# Mutating a nanobody against a Sphingomonadaceae nuclease

The target is a nuclease from Sphingomonadaceae.

Target sequence: MAVAALAPSPGEGASDISCSSIFVVDGDTFRCDGKRIRLQGIDAPELDGHCRPGRQCTPGDPIASTDNLEGLMARGTTRCNQTDTDRYGRIVARCTSKGVDLSCEQVRSGHAVLRYAPISC

Starting nanobody, numbered sequentially along the chain: QVQLQESGGGLVQPGGSLRLSCTASESLSNIFVMGWYRQISGKERELVARIYLEVGKTDYSDSVKGRFTITRDNTKNTVYLQMNSLKRGDTAVYYCNALALVRGTLREIWGQGTQVTVSS

Predicted complex (target, then binder):
């Protein structure tokens, strides 16, 4: 099942998010002014090593993945376009920092895997 | 559209070696990640080995570390899986897998699979 890469409806006004304060949670999730943002299309290794039963854990070093995302986001302002809201109310978004798409770069650098659906890079 | 062609599977005795090849129909320069998964009968498909082509990072499952080696040849658009010290538990269908840019979209591409059977 492909997740659509299309932007949210133009009339919603929520497609351009800019963060004053950032706290990186793990290699695919951060808090933007207290709200959780999940990077669309990728899974990063889990910080505590847990994954769902019956499913392969995302391979890799969760600390290195988190540090890489922190480094990317430290280069400049992070701007996000929301693409979805998950069942728990978490924003799912495509985000860039200094012209670098964070989902694509986490995969390119070996710090995340693609999650089932194509993403634009 | 990128297509992947595997070769090199077959029947081998325990302790033997095989080399799998996976050739992409296009240049590896548009491929972020390339490697192999395997499906042991009755189990889910699992990662065996992969290489992140820009940075050269490799990942191996714990069950194959020290026995399997992934390498690449950009001039042939091919990655290789050298499988040494094969065990009966390595019997599986091995699938080549790539994450490739196709018209600006990063897509997962799968080969058709090649059977590896380790049996005495």

All structures and outcomes here are computational predictions, not laboratory measurements.

## Trial 1: F32L/T105V

The binder's Phe32, in CDR1, rests against the target's Val107, Arg108 and Cys121, while Thr105, in CDR3, lies on target Pro118. Together, F32L/T105V is expected to enhance affinity, and this design becomes the reference.

Leu32 keeps the Val107 and Arg108 contacts, Val105 stays on Pro118, and binder Arg50 gains a hydrogen bond to the backbone of target Pro59. Leucine may fit more easily, or valine may suit the nonpolar proline ring, but neither is tested alone.

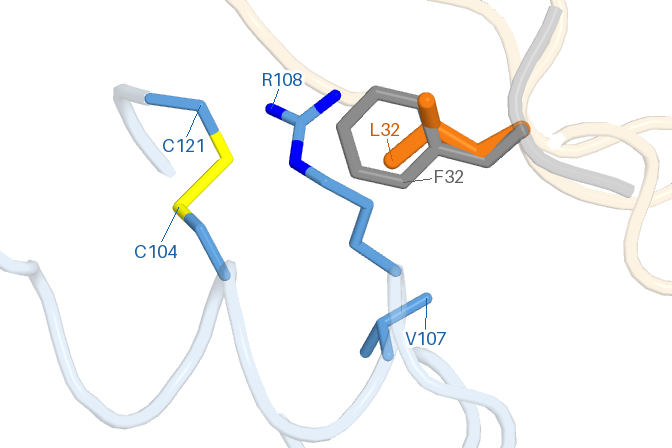
F32L, with the old side chain in gray, the new one in orange, and target Cys104, Val107, Arg108 and Cys121 in blue. Here and below, any dashes link polar atoms that lie close in one sampled model; the discussion ignores those that don't recur across predictions.

## Trial 2: E54P/L101K

Binder Glu54, in CDR2, forms a salt bridge with target Arg108, and Leu101, in CDR3, touches target Cys121. The pair is expected to hurt badly, so the reference stays.

No reliable binding pose emerges. Proline may distort CDR2, or lysine may bring charge to a nonpolar contact.

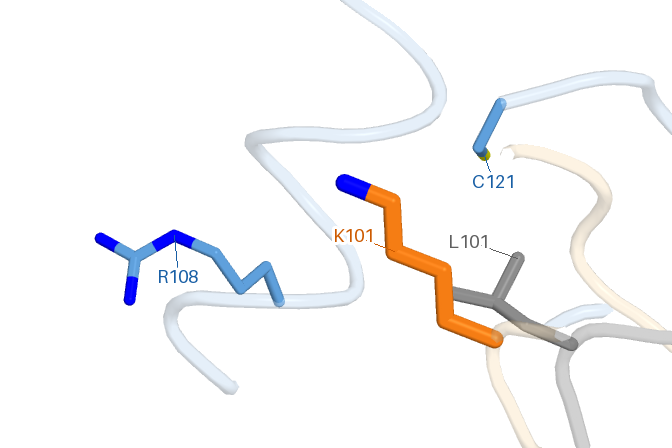
L101K beside target Arg108 and Cys121.

## Trial 3: V33I

In CDR1, the binder's Val33 only grazes target Val107. Lengthening it to isoleucine is expected to reduce affinity sharply, and the mutation is dropped.

Ile33 does reach Val107, but binder Leu106 loses target Leu114 and the Arg50 hydrogen bond disappears. The extra carbon may nudge neighboring residues out of place.

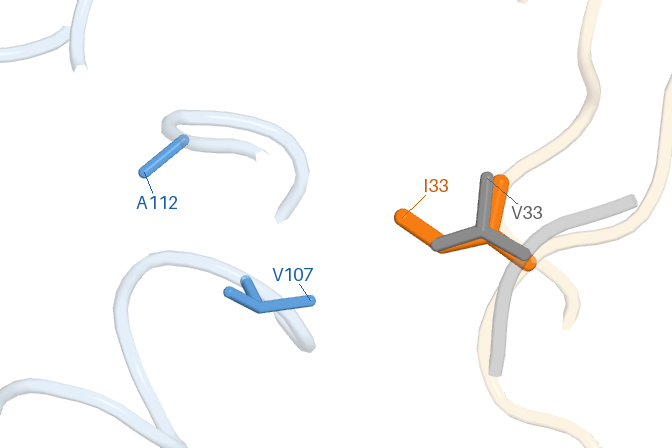
V33I near target Val107 and Ala112.

## Trial 4: R107S

The binder's Arg107, in CDR3, lies against target Pro118. Serine here is expected to make little difference, and the reference is unchanged.

Ser107 still meets Pro118, although binder Val105 slips off it. Arginine's length and charge appear dispensable.

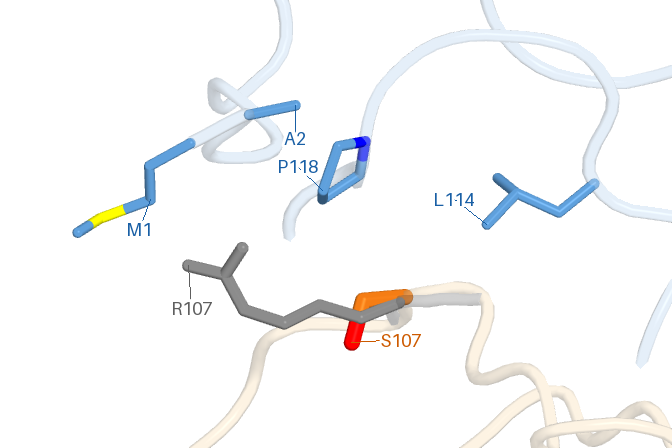
R107S with target residues including Leu114 and Pro118.

## Trial 5: V55T/L101R

Binder Val55, in CDR2, sits on target Ser109, and Leu101 on target Cys121. A large drop in affinity is expected from V55T/L101R, which is set aside.

The complex cannot be modelled with confidence. As in trial 2, position 101 becomes positively charged, perhaps unfavorably so near target Arg108, though threonine could also contribute.

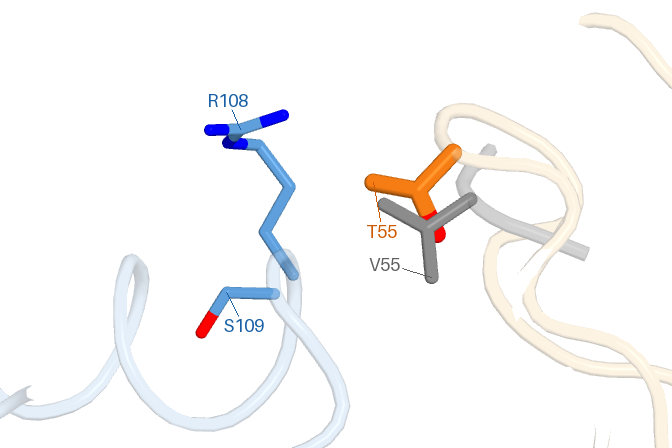
V55T next to target Arg108 and Ser109.

## Trial 6: L101F/V105W

These mutations put aromatic rings in CDR3, where Leu101 meets target Cys121 and Val105 meets target Pro118. They are expected to hurt considerably and are not kept.

Again there is no dependable pose. Both replacements are hydrophobic, so bulk or shape at one or both positions is the likelier problem.

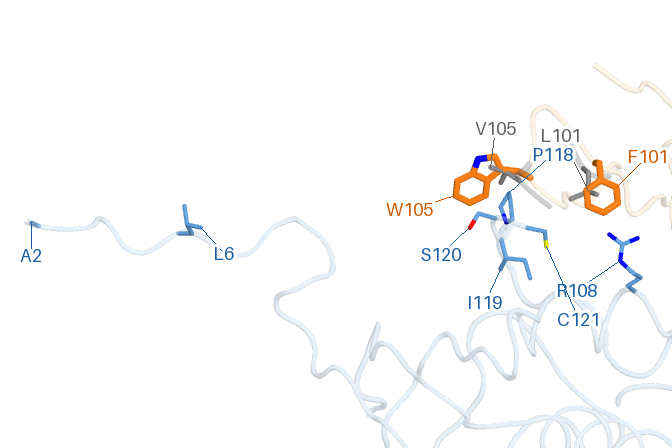
L101F/V105W with target residues including Arg108, Pro118, Ile119, Ser120 and Cys121.

## Trial 7: L99Q

The binder's Leu99, in CDR3, makes a nonpolar contact with target Leu114. L99Q is expected to enhance affinity greatly and joins F32L/T105V in the new reference.

Gln99 keeps that contact, reaches target Val113 and hydrogen-bonds to the backbone of Leu114, while binder Val105 eases away from Pro118. Glutamine probably satisfies an exposed backbone group that leucine could only cover. Even a hydrophobic target residue can offer a polar partner through its main chain.

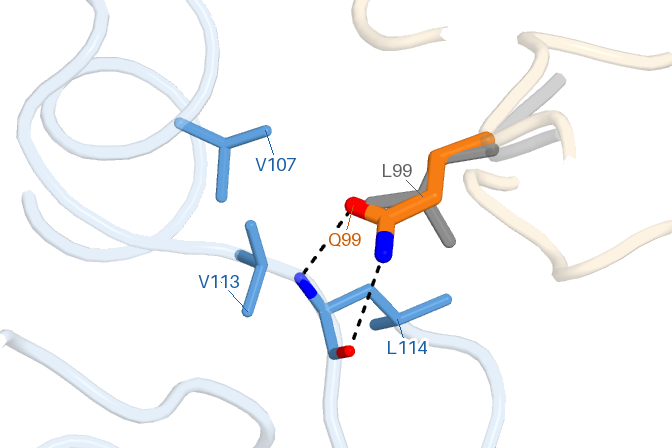
L99Q beside target Val107, Val113 and Leu114.

## Trial 8: D59G/L106I

Binder Asp59, in CDR2, touches target Pro59. In CDR3, Leu106 nestles among target Val107, Leu114 and Cys121 and shares a backbone hydrogen bond with Ile119. This combination is expected to hurt severely, leaving the reference in place.

Gly59 hardly reaches the proline, while Ile106 keeps leucine's contacts and adds packing on Ile119. Other contacts shift: binder Tyr52 gains a hydrogen bond to the Pro59 backbone as Arg50 loses its own, and framework Glu44 loses its salt bridge to target Arg55. Glycine's flexibility or isoleucine's branching near the backbone could be responsible.

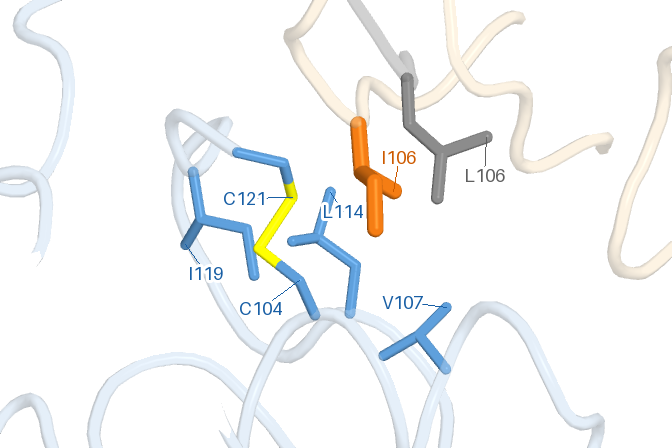
L106I among target Cys104, Val107, Leu114, Ile119 and Cys121.

## Trial 9: V55L/Q99V

The binder's Val55 contacts target Ser109, while Gln99 lies on target Val113 and Leu114 and bonds to the latter's backbone. Replacing both is expected to reduce affinity substantially, so neither mutation carries forward.

Leu55 still touches Ser109, but Val99 retains only the packing on Leu114. Binder Arg50 and Tyr52 also lose Val113, and Leu32 loses target Val107. The missing hydrogen bond is a likely cause, consistent with trial 7, although V55L may share the blame.

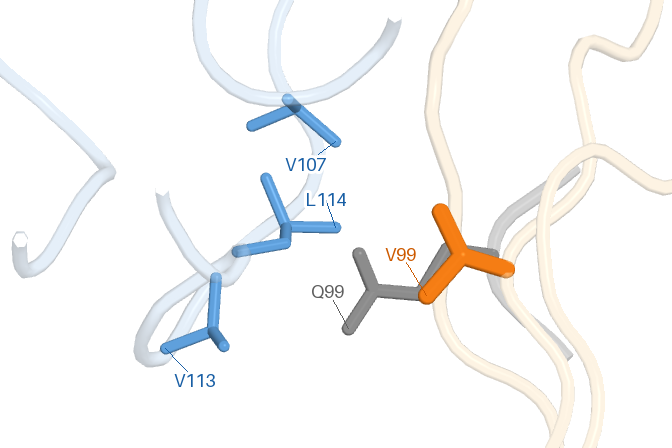
Q99V with target Val107, Val113 and Leu114.

## Trial 10: Y52D

In CDR2, binder Tyr52 covers target Gly110 and Val113. Aspartate is expected to hurt heavily and is discarded.

No credible pose is found. Glycine leaves the target backbone open to a flat ring, and a short, charged side chain probably cannot cover the same surface.

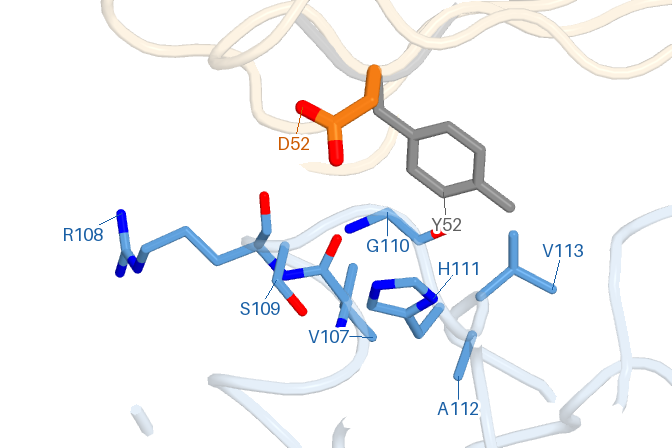
Y52D laid onto the reference's pose, beside the target stretch from Val107 to Val113.

## Trial 11: D59V

Binder Asp59 rests on target Pro59. With valine there, affinity is expected to stay about level, and the reference holds.

Val59 keeps the proline contact, suggesting that the acidic group is unnecessary. Binder Tyr52 trades its packing on target Val113 for a hydrogen bond to the backbone of Ala112. The Glu44 salt bridge and Arg50 hydrogen bond both vanish, so their loss alone is unlikely to explain trial 8.

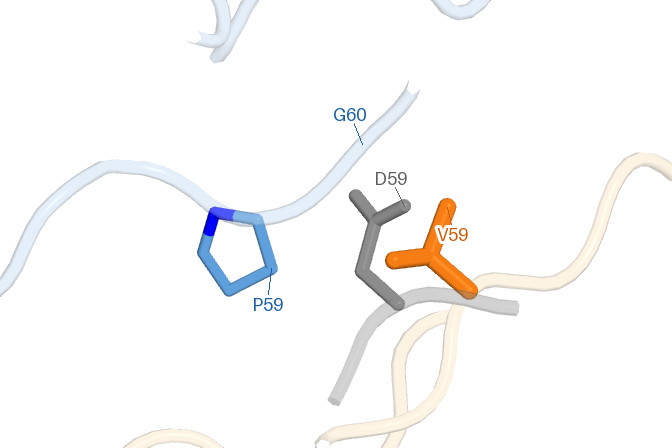
D59V next to target Pro59 and Gly60.

## Trial 12: R107K

The binder's Arg107, on target Pro118, is exchanged for another long, positive residue. R107K is expected neither to help nor to hurt appreciably, and is not adopted.

Lys107 maintains the contact, while the Arg50 hydrogen bond is lost. As serine suggested, this position seems permissive.

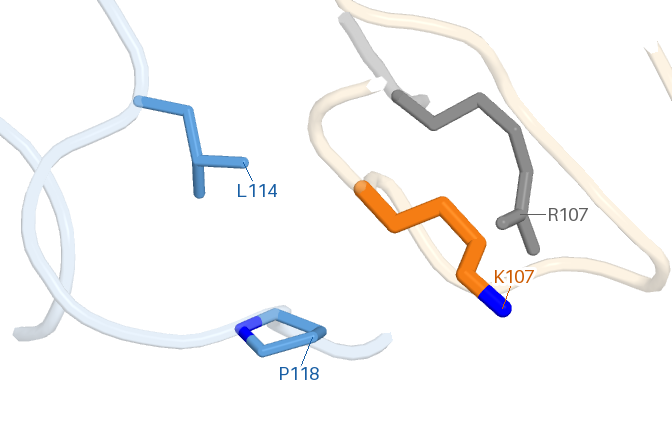
R107K near target Leu114 and Pro118.

## Trial 13: E54S/G104S

Binder Glu54 pairs with target Arg108, and Gly104, in CDR3, makes a backbone hydrogen bond with target Cys121. Little change in affinity is expected from the two serines, so the reference remains.

Ser54 gives up the salt bridge and only brushes Arg108, while Ser104 preserves the backbone bond. The salt bridge may add little, as is common for charge pairs exposed to water.

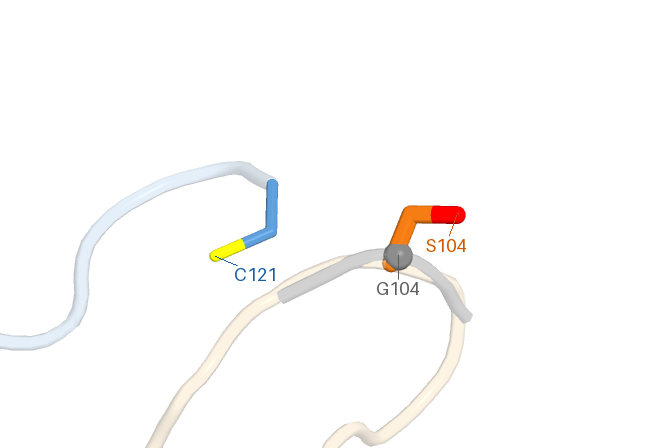
G104S beside target Cys121.

## Trial 14: L106V

The binder's Leu106 contacts target Val107, Leu114 and Cys121, with its backbone bonded to Ile119. Shortening it to valine is expected to reduce affinity steeply, and leucine stays.

Val106 keeps the backbone bond but no longer reaches Val107. Among other shifts, binder Leu32 loses target Arg108 and Leu101 loses Cys121. Together with trial 8, this suggests that the hydrophobic patch needs leucine's particular shape as well as its reach.

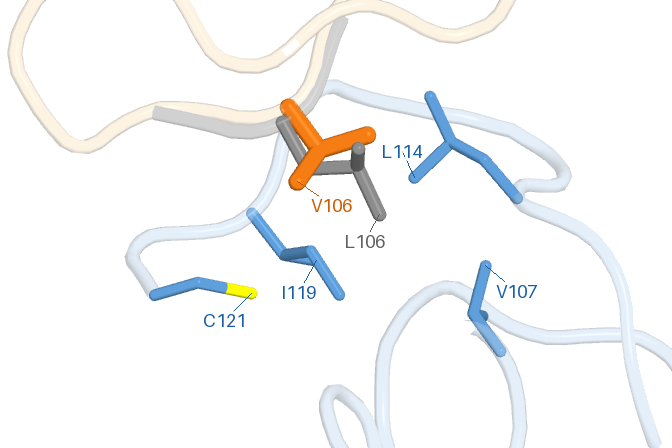
L106V among target Val107, Leu114, Ile119 and Cys121.

## Trial 15: Y52R/V105F

Binder Tyr52 lies over target Gly110 and Val113, whereas Val105 now just skims target Pro118, Ile119 and Ser120. Y52R/V105F is expected to hurt greatly and goes no further.

The pose becomes too uncertain to interpret. Losing the tyrosine ring could be enough, as in trial 10, but an aromatic residue at 105 also featured in trial 6.

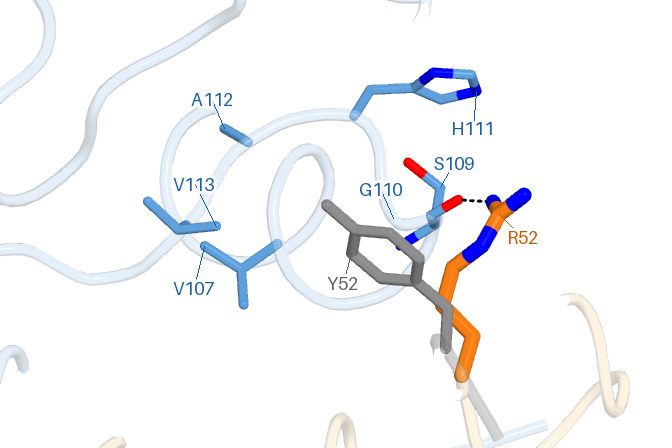
Y52R with target Val107 and the stretch from Ser109 to Val113.

## Trial 16: E54L/R107S

The binder's Glu54 forms its salt bridge with target Arg108, and Arg107 touches target Pro118. Removing both charges is expected to leave affinity much the same, and the reference stands.

Leu54 leans on Arg108 and Ser107 on Pro118, while binder Lys57 loses its packing on target Gly110 and Arg50 its hydrogen bond. This supports the view that neither removed charge is essential.

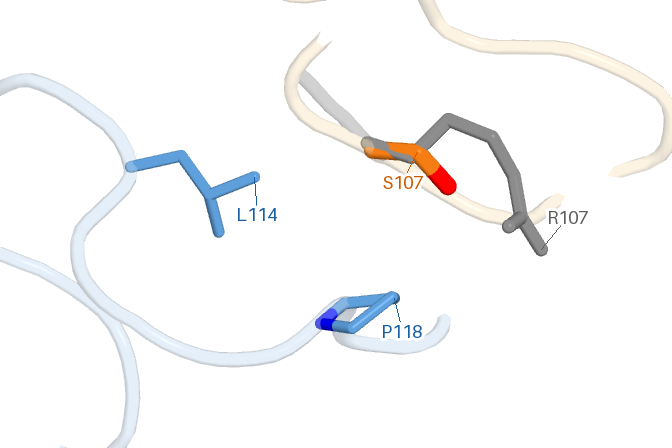
R107S beside target Leu114 and Pro118.

## Trial 17: L101I

Binder Leu101 sits against target Cys121. Its isomer is expected to have no clear effect on affinity and does not displace the reference.

Ile101 preserves the contact, though the Glu44 salt bridge is lost. A medium-sized aliphatic side chain appears sufficient here.

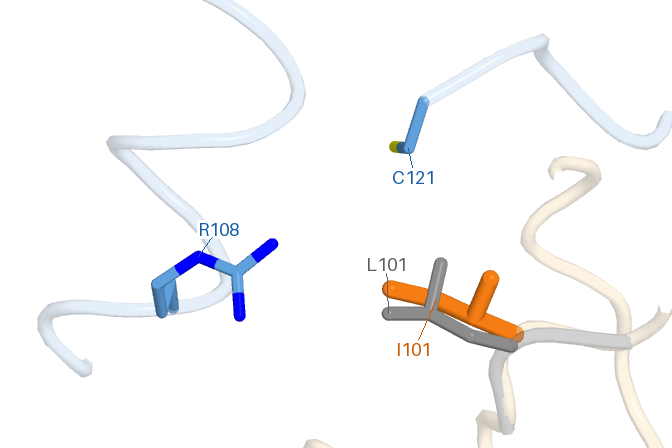
L101I near target Arg108 and Cys121.

## The final design

The best design is the reference from trial 7, carrying F32L/L99Q/T105V. Its interface is modelled with confidence, and it is expected to bind much more strongly than the starting nanobody.

Final sequence: QVQLQESGGGLVQPGGSLRLSCTASESLSNILVMGWYRQISGKERELVARIYLEVGKTDYSDSVKGRFTITRDNTKNTVYLQMNSLKRGDTAVYYCNAQALVRGVLREIWGQGTQVTVSS

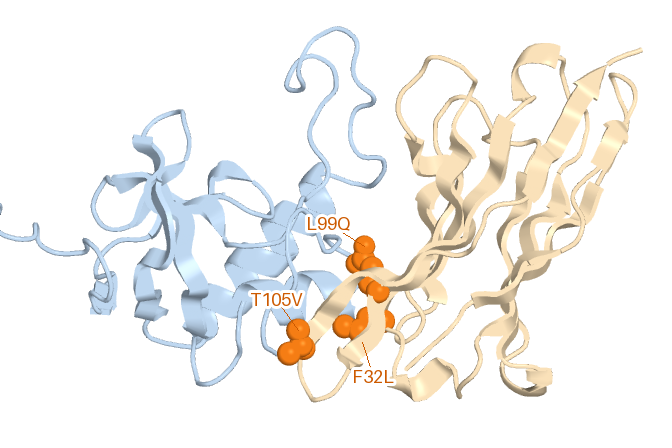
The final complex, with the target in pale blue, the binder in pale orange and the changed side chains as orange spheres.

## What this target wants from a binder

The predictions favor close-fitting coverage of the target from Val107 to Cys121, combined with hydrogen bonds to its backbone. The clearest preferences in the binder are Gln99, bonded to the backbone of target Leu114; Tyr52, over target Gly110 and Val113; and Leu106, among target Val107, Leu114 and Cys121. The main chain at binder positions 104 and 106 also pairs with target Cys121 and Ile119.

Around these, the predictions favor modest aliphatic side chains on the binder: valine at 33, leucine or isoleucine at 101, and Leu32 with Val105, whose benefit is seen only jointly. Binder positions 54, 59 and 107 tolerate losing their charge, and 104 accepts serine, with no expected gain.

The mutations most clearly predicted to hurt are V33I, Y52D and L106V, each tested alone. Charged residues at 101, aromatic rings at 101 or 105, Arg52, Pro54, Thr55, Leu55, Gly59, Val99 and Ile106 appear only in unfavorable pairs, so they call for caution even though their individual effects remain unresolved.